# Design seminar: a minibinder against a Stress-response A/B barrel domain-containing protein

The target is a Stress-response A/B barrel domain-containing protein from *Peptostreptococcus*.

Target sequence: MKHIVLFKFEDRDCLDKVDRLLEETYEKLENTHKVIEGYKFSINCLEDKENNMDIILFVDLASSEALPAYINHPDHQEVLAKLKSLGLKDKSVIDIH

Starting minibinder: QLNFSEEEVRSIVLLAAAFPRSRRRRRRSDEEDREDIQILINLFRSLIERVERGEVRLSESQLNMLRLALSIAERRLAQ

Structure prediction before any mutation:
């Protein structure tokens, strides 16, 4: 299962911090907690367009049954709270089975 | 037989807008990248086909953006 997440921030000045935060969190989710099978993300180079998302995050899950363990993990909840404090404006999700 | 929800249609359009201009933060294997590109191709193609059948309504601008994103993804896969 692919879990695809799009993020938009109020200000792009935070994206270097977001980059480090996502890497630190998702490395642990994969390699320490083992609640995901893999991840990657990329940063949109097109600046300041209305409706342009800033980040594309791919999360690999074994199946849809693995989604609750990931979604409800304390580190996942904490990273979302930190993203909100950094100015997370919009989040969009696509699940592919 | 999967119909896209309105929220899924919005998400795919947003993805099509972002994908052509995105750059990876970190190196990944070519196989992992090709798998993800193939997933994007399948999403964009499926939504375009539903629009062409009249099952989903998009603006001309949104449809053109989807077609462009599909073309870019297909070129990247062929490299």
């Amino acid at each position: 299962m692919k879990h695809i997440v799009l993020f938009k921030f109020e200000d792009r000045d935070c994206l270097d911090k977001v980059d480090r935060l996502l890497e630190e969190t998702y490395e642990k989710l994969e390699n320490t907690h083992k609640v995901i099978e893999g991840y990657k993300f990329s940063i949109n180079c097109l600046e300041d367009k209305e409706n342009n998302m800033d980040i594309i995050l791919f999360v690999d899950l074994a199946s849809s049954e693995a989604l609750p363990a990931y979604i409800n993990h304390p580190d996942h909840q904490e990273v979302l709270a930190k993203l909100k404090s950094l100015g997370l404006k919009d989040k969009s999700v696509i699940d592919i089975h | 037989q999967l119909n896209f929800s309105e929220e899924e249609v919005r998400s795919i359009v947003l993805l099509a807008a972002a994908f052509p201009r995105s750059r990876r933060r970190r190196r990944r294997s070519d196989e992992e990248d090709r798998e993800d590109i193939q997933i994007l191709i399948n999403l964009f193609r499926s939504l375009i086909e539903r629009v062409e059948r009249g099952e989903v309504r998009l603006s001309e601008s949104q449809l053109n953006m989807l077609r462009l994103a599909l073309s870019i993804a297909e070129r990247r896969l062929a490299q």

Every structure and verdict here comes from computation: the labels reflect how good an interface is predicted to be, and no experiment stands behind them.

## Mutant 1: D36N, L43N

Both edits sat on the binder's helix 2. D36 formed salt bridges with the target's K2 and K40 and packed against K40 and F58, though it lay close to the like-charged D60. L43 packed on the target's I96. The pair was strongly disfavored by the calculation, and the starting design remained the running best. The model no longer settled on a dependable pose. Asparagine is neutral at 36 and polar at 43, so a lost charge pair and a lost greasy contact probably both hurt, but their shares can't be separated.

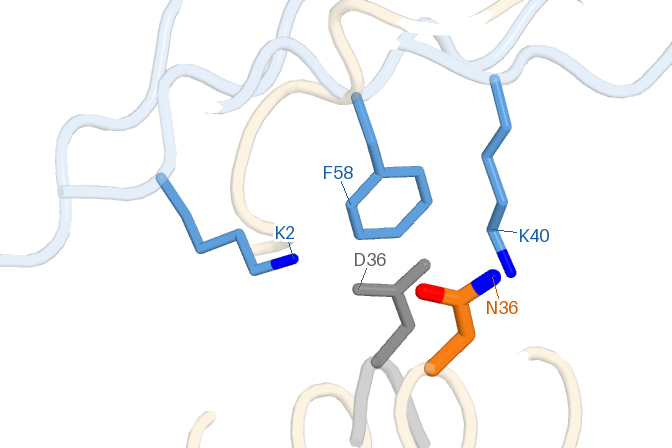
D36N laid onto the earlier design's pose, with target residues K2, K40 and F58; the old side chain is gray, the new one orange and the target's residues blue. Dashes in these pictures mark polar contacts in a single prediction; the text goes by what most predictions agree on, which may be fewer bonds.

## Mutant 2: R28Y, D33S

R28, in the loop after helix 1, used its side chain to hydrogen-bond to the backbone of target Y39 and packed on K40. D33, early in helix 2, made a salt bridge with the same K40. Predicted affinity was about the same, so the edits were not carried forward. Y28 still packed on K40, while S33 hardly reached it. Perhaps the tyrosine's broad ring made up for the missing charge pair.

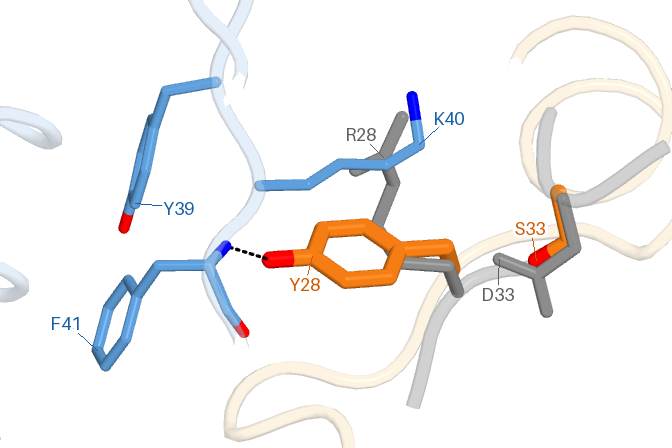
R28Y and D33S beside target residues Y39, K40 and F41.

## Mutant 3: D33S, D36E

D33S returned, this time with D36E. In the running best, D33 bridged to target K40, and D36 bridged to K2 and K40 while packing on K40 and F58. Predicted affinity was far lower, and the running best stood. No reliable placement emerged for either new residue. Since D33S had been tolerated alongside R28Y, suspicion falls on D36E: glutamate keeps the charge but is longer, which may suit this spot poorly.

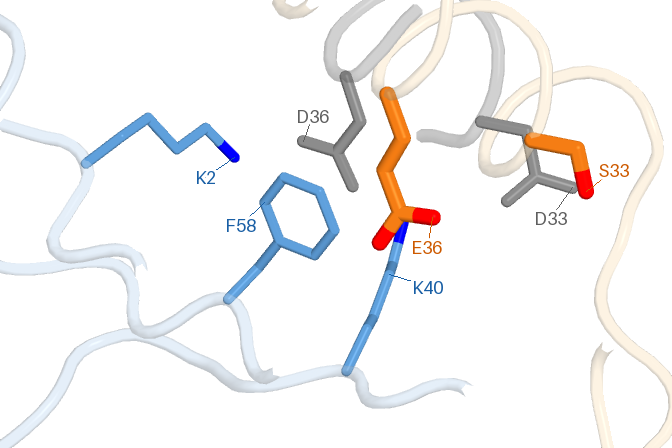
D36E and D33S with target residues K2, K40 and F58.

## Mutant 4: D36P, I39M

Here D36 was edited along with I39, one helical turn further on, which packed on the target's K2 and I96. The calculation strongly disfavored the pair, leaving the running best unchanged. The predicted complex lost its definition. Proline removes the charge that paired with K2 and K40 and tends to disrupt a helix, a likely reason for the collapse, although I39M was never tested apart from it.

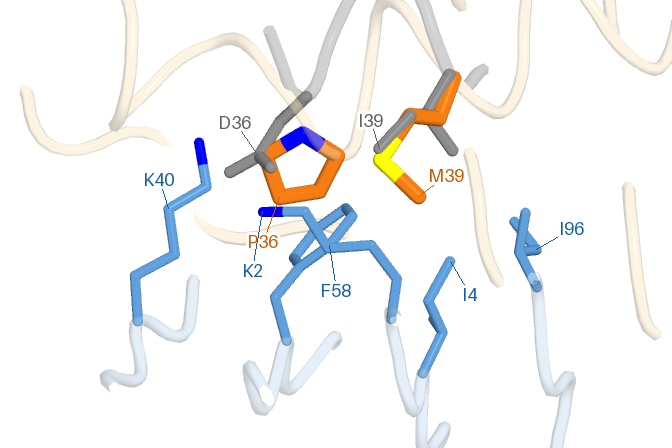
D36P and I39M laid onto the earlier design's pose, with target residues K2, I4, K40, F58 and I96.

## Mutant 5: R10L, L15V

On helix 1, R10 made a salt bridge with target D90, and L15 packed on L6, I56 and I94. Predicted affinity dropped a long way, and neither edit was kept. The docking became uncertain. Leucine cannot pair with D90, and valine is smaller than the leucine that filled the greasy patch; either loss could have contributed.

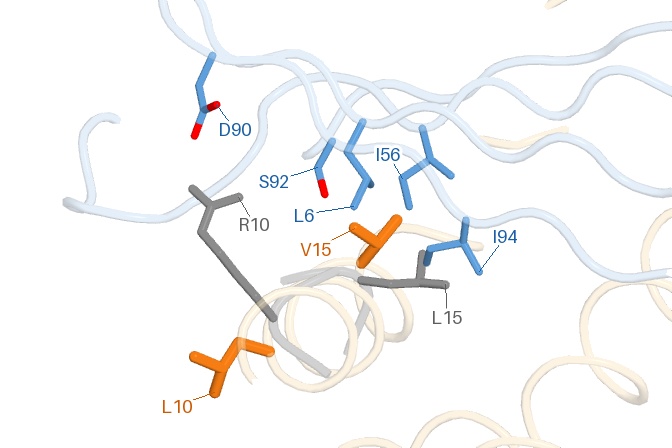
L15V and R10L laid onto the earlier design's pose, with target residues L6, I56, D90, S92 and I94.

## Mutant 6: S11Q, R23E

S11, on helix 1, hydrogen-bonded to target S92 and to the backbone of V93, and packed on I94. R23, in the loop, shared a backbone-to-backbone hydrogen bond with I43 and packed on C45. The double edit was heavily disfavored by the calculation, so the running best held. Its pose could not be trusted. Glutamine is bulkier than serine and may crowd a close contact; the charge reversal at 23 is an equally open suspect.

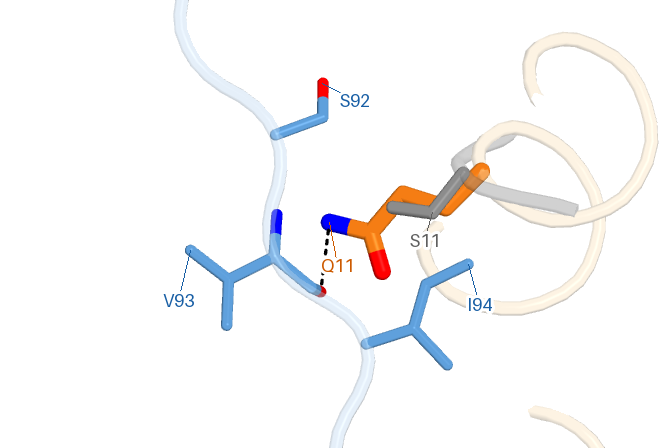
S11Q with target residues S92, V93 and I94.

## Mutant 7: L14H, F19M

L14 packed on target M53 from helix 1. F19, near that helix's end, only grazed I56. Far lower affinity was predicted, and the running best survived. Neither new side chain could be placed with confidence. Polar histidine is probably a poor partner for the greasy M53, though F19M changed at the same time.

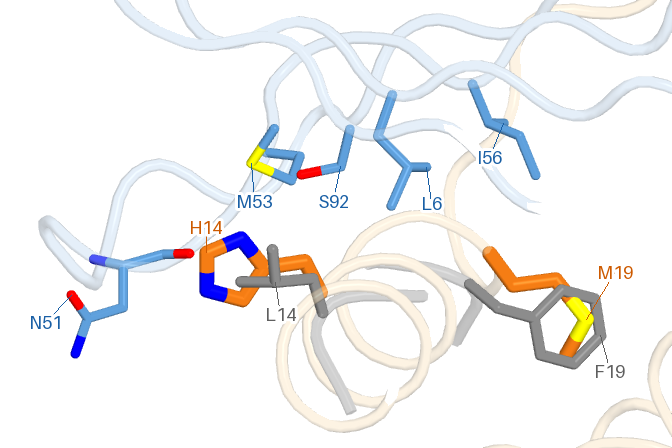
L14H and F19M with target residues L6, N51, M53, I56 and S92.

## Mutant 8: I12E, R25F

I12, on helix 1, had only slight contact with target I94. R25, in the loop, packed on D19 and F41 and formed a salt bridge with D19. The calculation came down hard against this mutant, and its edits were dropped. The model gave no firm arrangement. Phenylalanine cannot replace the charge pair with D19, and glutamate places a charge near a greasy isoleucine; both are plausible faults.

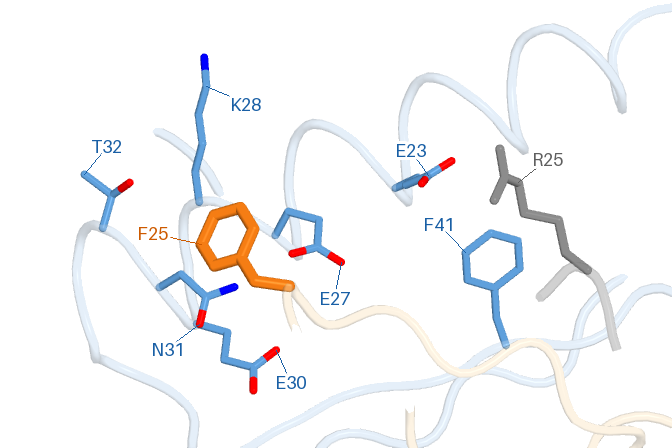
R25F laid onto the earlier design's pose, with target residues E23, E27, K28, E30, N31, T32 and F41.

## Mutant 9: S22M, I39A

S22, in the loop, packed on target S42, while I39 on helix 2 packed on K2 and I96. Predicted affinity was plainly lower, and the running best stayed put. M22 actually spread over S42, I43, N44, D54, I55 and I56, and A39 still touched K2 and I96. More contact did not mean a better score; alanine's smaller greasy surface may be part of the cost.

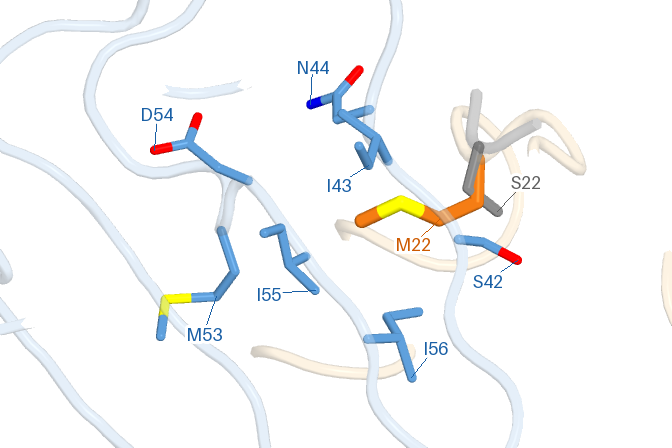
S22M among target residues S42, I43, N44, M53, D54, I55 and I56.

## Mutant 10: R24Q, L43R

R24, in the loop, brushed target F41 and S42. L43, on helix 2, packed on I96. The result was a severe predicted loss, with nothing carried forward. The interface could not be modelled with any assurance. A charged arginine is an unlikely replacement for leucine against I96, but R24Q shares the blame until tested separately.

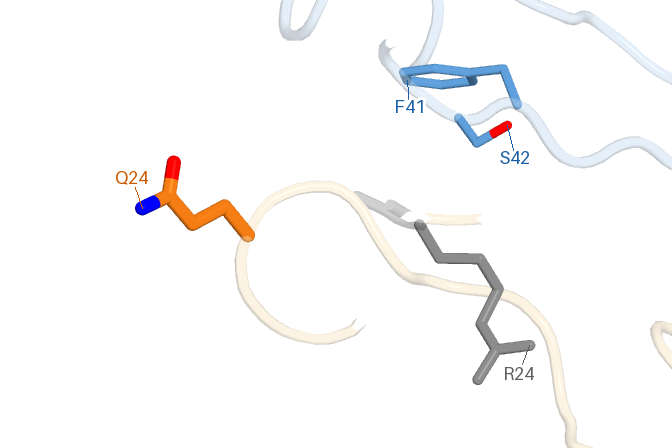
R24Q laid onto the earlier design's pose, with target residues F41 and S42.

## Mutant 11: L14A, I39M

L14 packed on target M53, and I39 on K2 and I96. This mutant was strongly disfavored by the calculation, and the running best remained. A14 made only light contact with L6 and M53, whereas M39 kept K2 and I96 and added F58. Elsewhere, R10 lost its salt bridge with D90 and S11 its hydrogen bond to S92. Shrinking L14 is the likelier culprit, as M39 lost no contacts of its own.

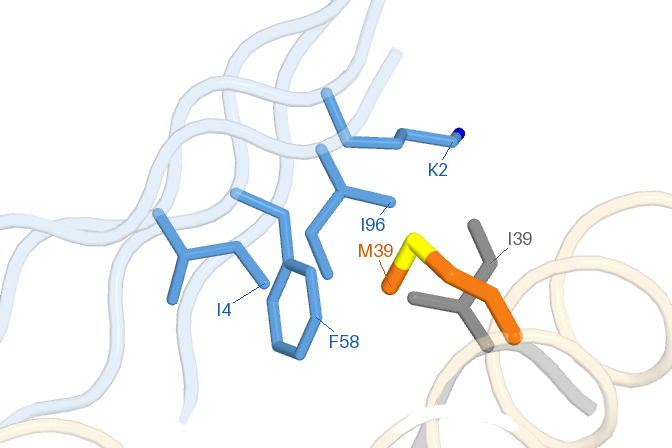
I39M with target residues K2, I4, F58 and I96.

## Mutant 12: R21N, M65D

R21, in the loop, shared a backbone-to-backbone hydrogen bond with target C45 and packed on L46. M65, on helix 3, had no lasting contact with the target. This pair was favored by the calculation, and with both edits it became the running best. N21 kept the contacts of R21, while D65 gained a salt bridge with K49. That new pairing of opposite charges probably helped, though R21N may have contributed.

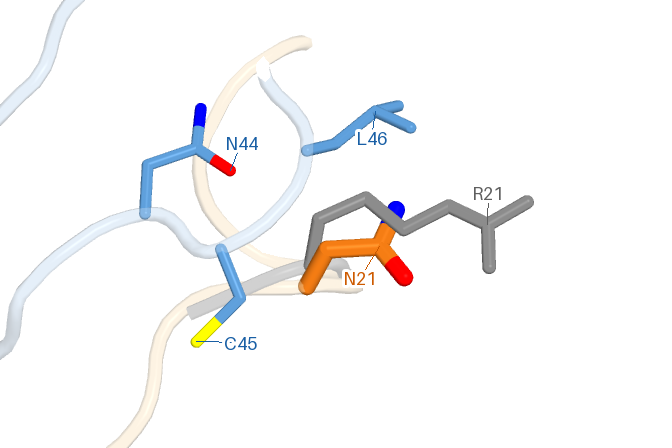
R21N with target residues N44, C45 and L46.

## Mutant 13: S11D, R23S

In the new running best, S11 still hydrogen-bonded to target S92 and to the backbone of V93, and packed on I94; R23 still joined I43 backbone to backbone and packed on C45. Predicted affinity fell sharply, so these edits were left behind. D11 held S92 and I94 but lost the bond to V93, and S23 kept its backbone bond without the packing on C45. The missing V93 bond may matter most, but the pairing leaves that unsettled.

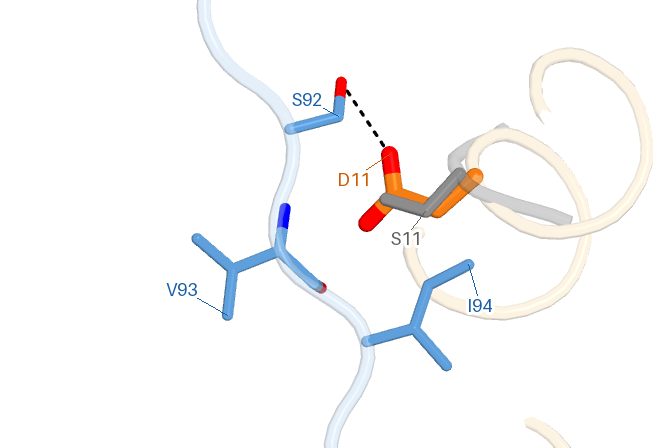
S11D with target residues S92, V93 and I94.

## Mutant 14: L14F, L40Q

L14 packed on target M53 from helix 1, and L40 on F58 from helix 2. The calculation rejected the combination by a wide margin, and the running best was retained. Its pose was left unresolved. Phenylalanine is greasy but bulkier than leucine, and glutamine is polar where L40 met an aromatic ring; size or polarity could explain the loss.

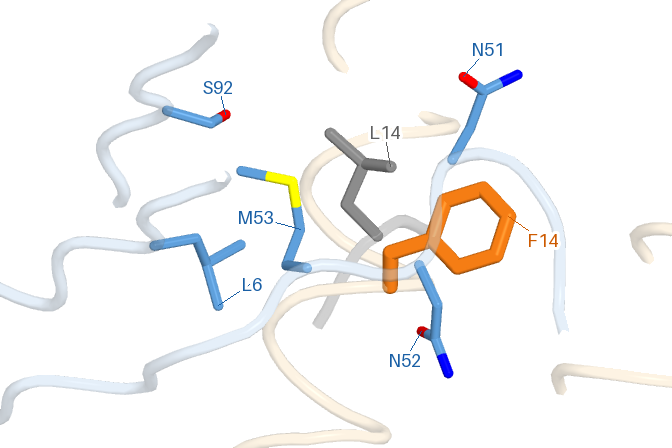
L14F laid onto the earlier design's pose, with target residues L6, N51, N52, M53 and S92.

## Mutant 15: R28K, L43F

R28's side chain hydrogen-bonded to the backbone of target Y39 and packed on K40. L43 now packed on I94. Much lower affinity was predicted, and the running best did not change. K28 merely skimmed Y39, while F43 packed on both I94 and I96. Since F43 gained contact, the weaker grip at 28 is a reasonable suspect, not a proven one.

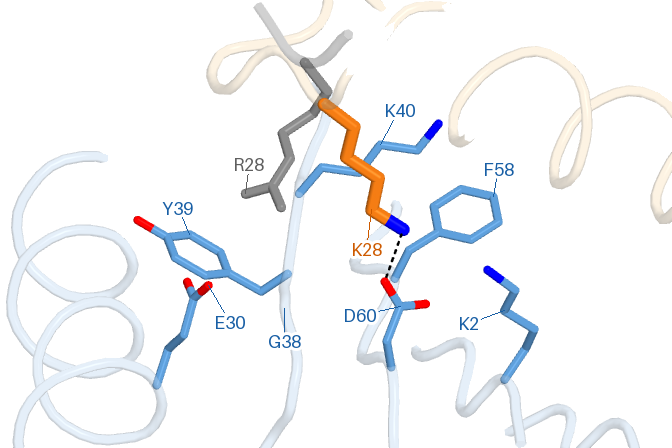
R28K with target residues K2, E30, G38, Y39, K40, F58 and D60.

## Mutant 16: A17V, S22T

A17, on helix 1, skimmed target N52. S22, in the loop, lightly touched S42, I43, N44 and I56. The pair was strongly disfavored by the calculation and went no further. V17 packed on K49 and N52, and T22 packed on all four of S22's neighbors, yet R25 lost its packing on I43. The added bulk may have disturbed the fit nearby.

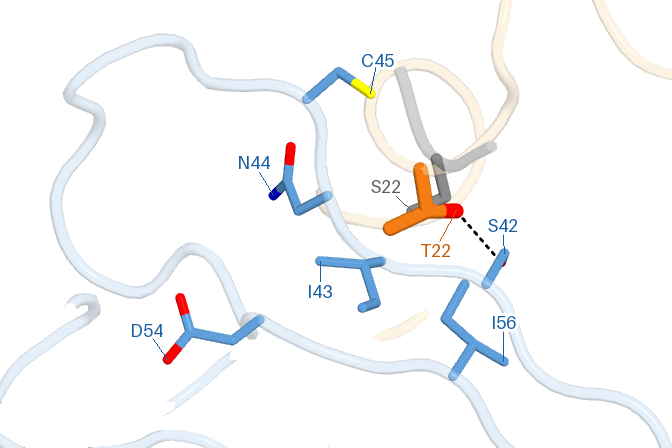
S22T with target residues S42, I43, N44, C45, D54 and I56.

## Mutant 17: A17N, E32S

A17 again had slight contact with target N52, and E32, at the start of helix 2, just reached K40. Predicted affinity was higher, making this mutant, with both edits, the running best. N17 lightly touched N51 and N52, S32 still grazed K40, and R26 gained a salt bridge with D19. A polar side chain plausibly suits the asparagines, but the local contacts explain little of the gain.

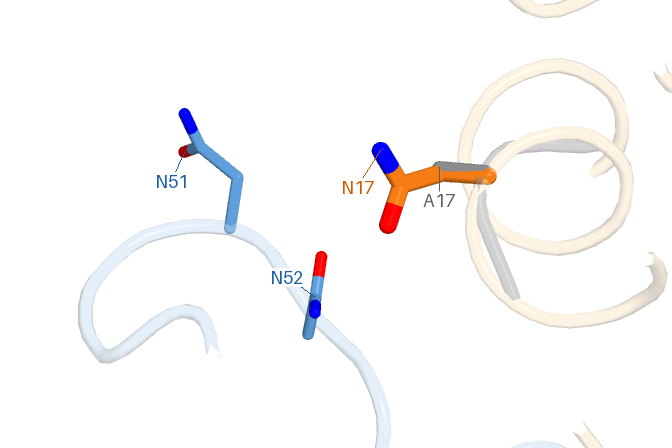
A17N with target residues N51 and N52.

## Mutant 18: S22Q, R27E

S22 still made only light contact with target S42, I43, N44 and I56, and R27, also in the loop, had no steady target contact. Predicted affinity was lower, and the running best was kept. Q22 packed on those four residues and hydrogen-bonded to S42 and the backbone of I43; E27 remained without a steady partner. The contacts alone don't account for the loss, though reversing a charge near the target's acidic helix may have hurt.

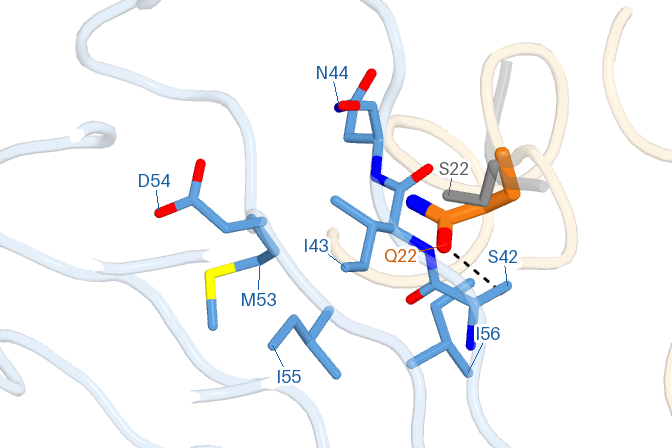
S22Q with target residues S42, I43, N44, M53, D54, I55 and I56.

## Mutant 19: R23S, R76V

R23 bonded backbone to backbone with target I43 and packed on C45. R76, on helix 3, had no steady target contact. The calculation disfavored this mutant, though less severely than many, and its edits were not adopted. S23 kept the backbone bond but not the C45 packing, V76 touched nothing steadily, and R26 lost its salt bridge with D19. That lost charge pair offers a likely reason.

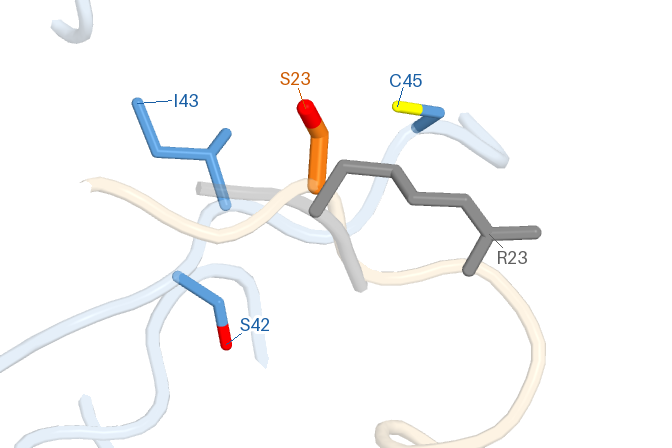
R23S with target residues S42, I43 and C45.

## The overall best

The best design was mutant 17, which carries R21N, M65D, A17N and E32S. Its predicted affinity is far higher than the starting design's.

Final minibinder: QLNFSEEEVRSIVLLANAFPNSRRRRRRSDESDREDIQILINLFRSLIERVERGEVRLSESQLNDLRLALSIAERRLAQ

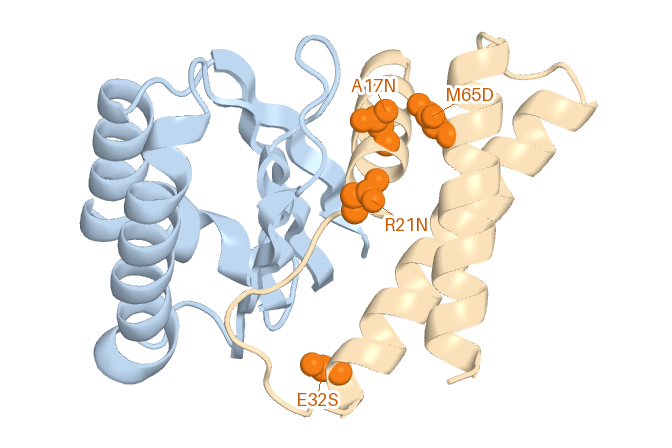
The whole final complex, with the target pale blue, the binder pale orange and the side chains that differ from the start shown as orange spheres.

## What this target wants from a binder

On helix 1, the predictions favor leucine at 14 and 15 against the target's greasy M53, L6, I56 and I94. Histidine, alanine and phenylalanine at 14 all came with large losses, each beside another edit. Small, polar S11 fits S92 and V93; glutamine and aspartate there fared badly, also in pairs. R10 is worth keeping for D90.

On helix 2, D36 faces K2 and K40, and no replacement tried in its pairs held up, even one with the same charge. D33 looks more forgiving. Greasy I39, L40 and L43 meet K2, F58 and I96; avoid polar or charged residues at 40 and 43, with the caution that each came with a second edit.

In the loop, arginines at 25, 26 and 28 suit the acidic D16, D19, E23 and E27. R28 tolerated tyrosine in one pair, but lysine appeared in a poor one. Keep S22 small: larger side chains there gained contacts yet never improved the prediction. At 17, asparagine appeared in a favored pair and valine in a disfavored one. Finally, an acid at 65 can reach K49, a useful reminder that an idle position near an unpaired charge may be worth trying.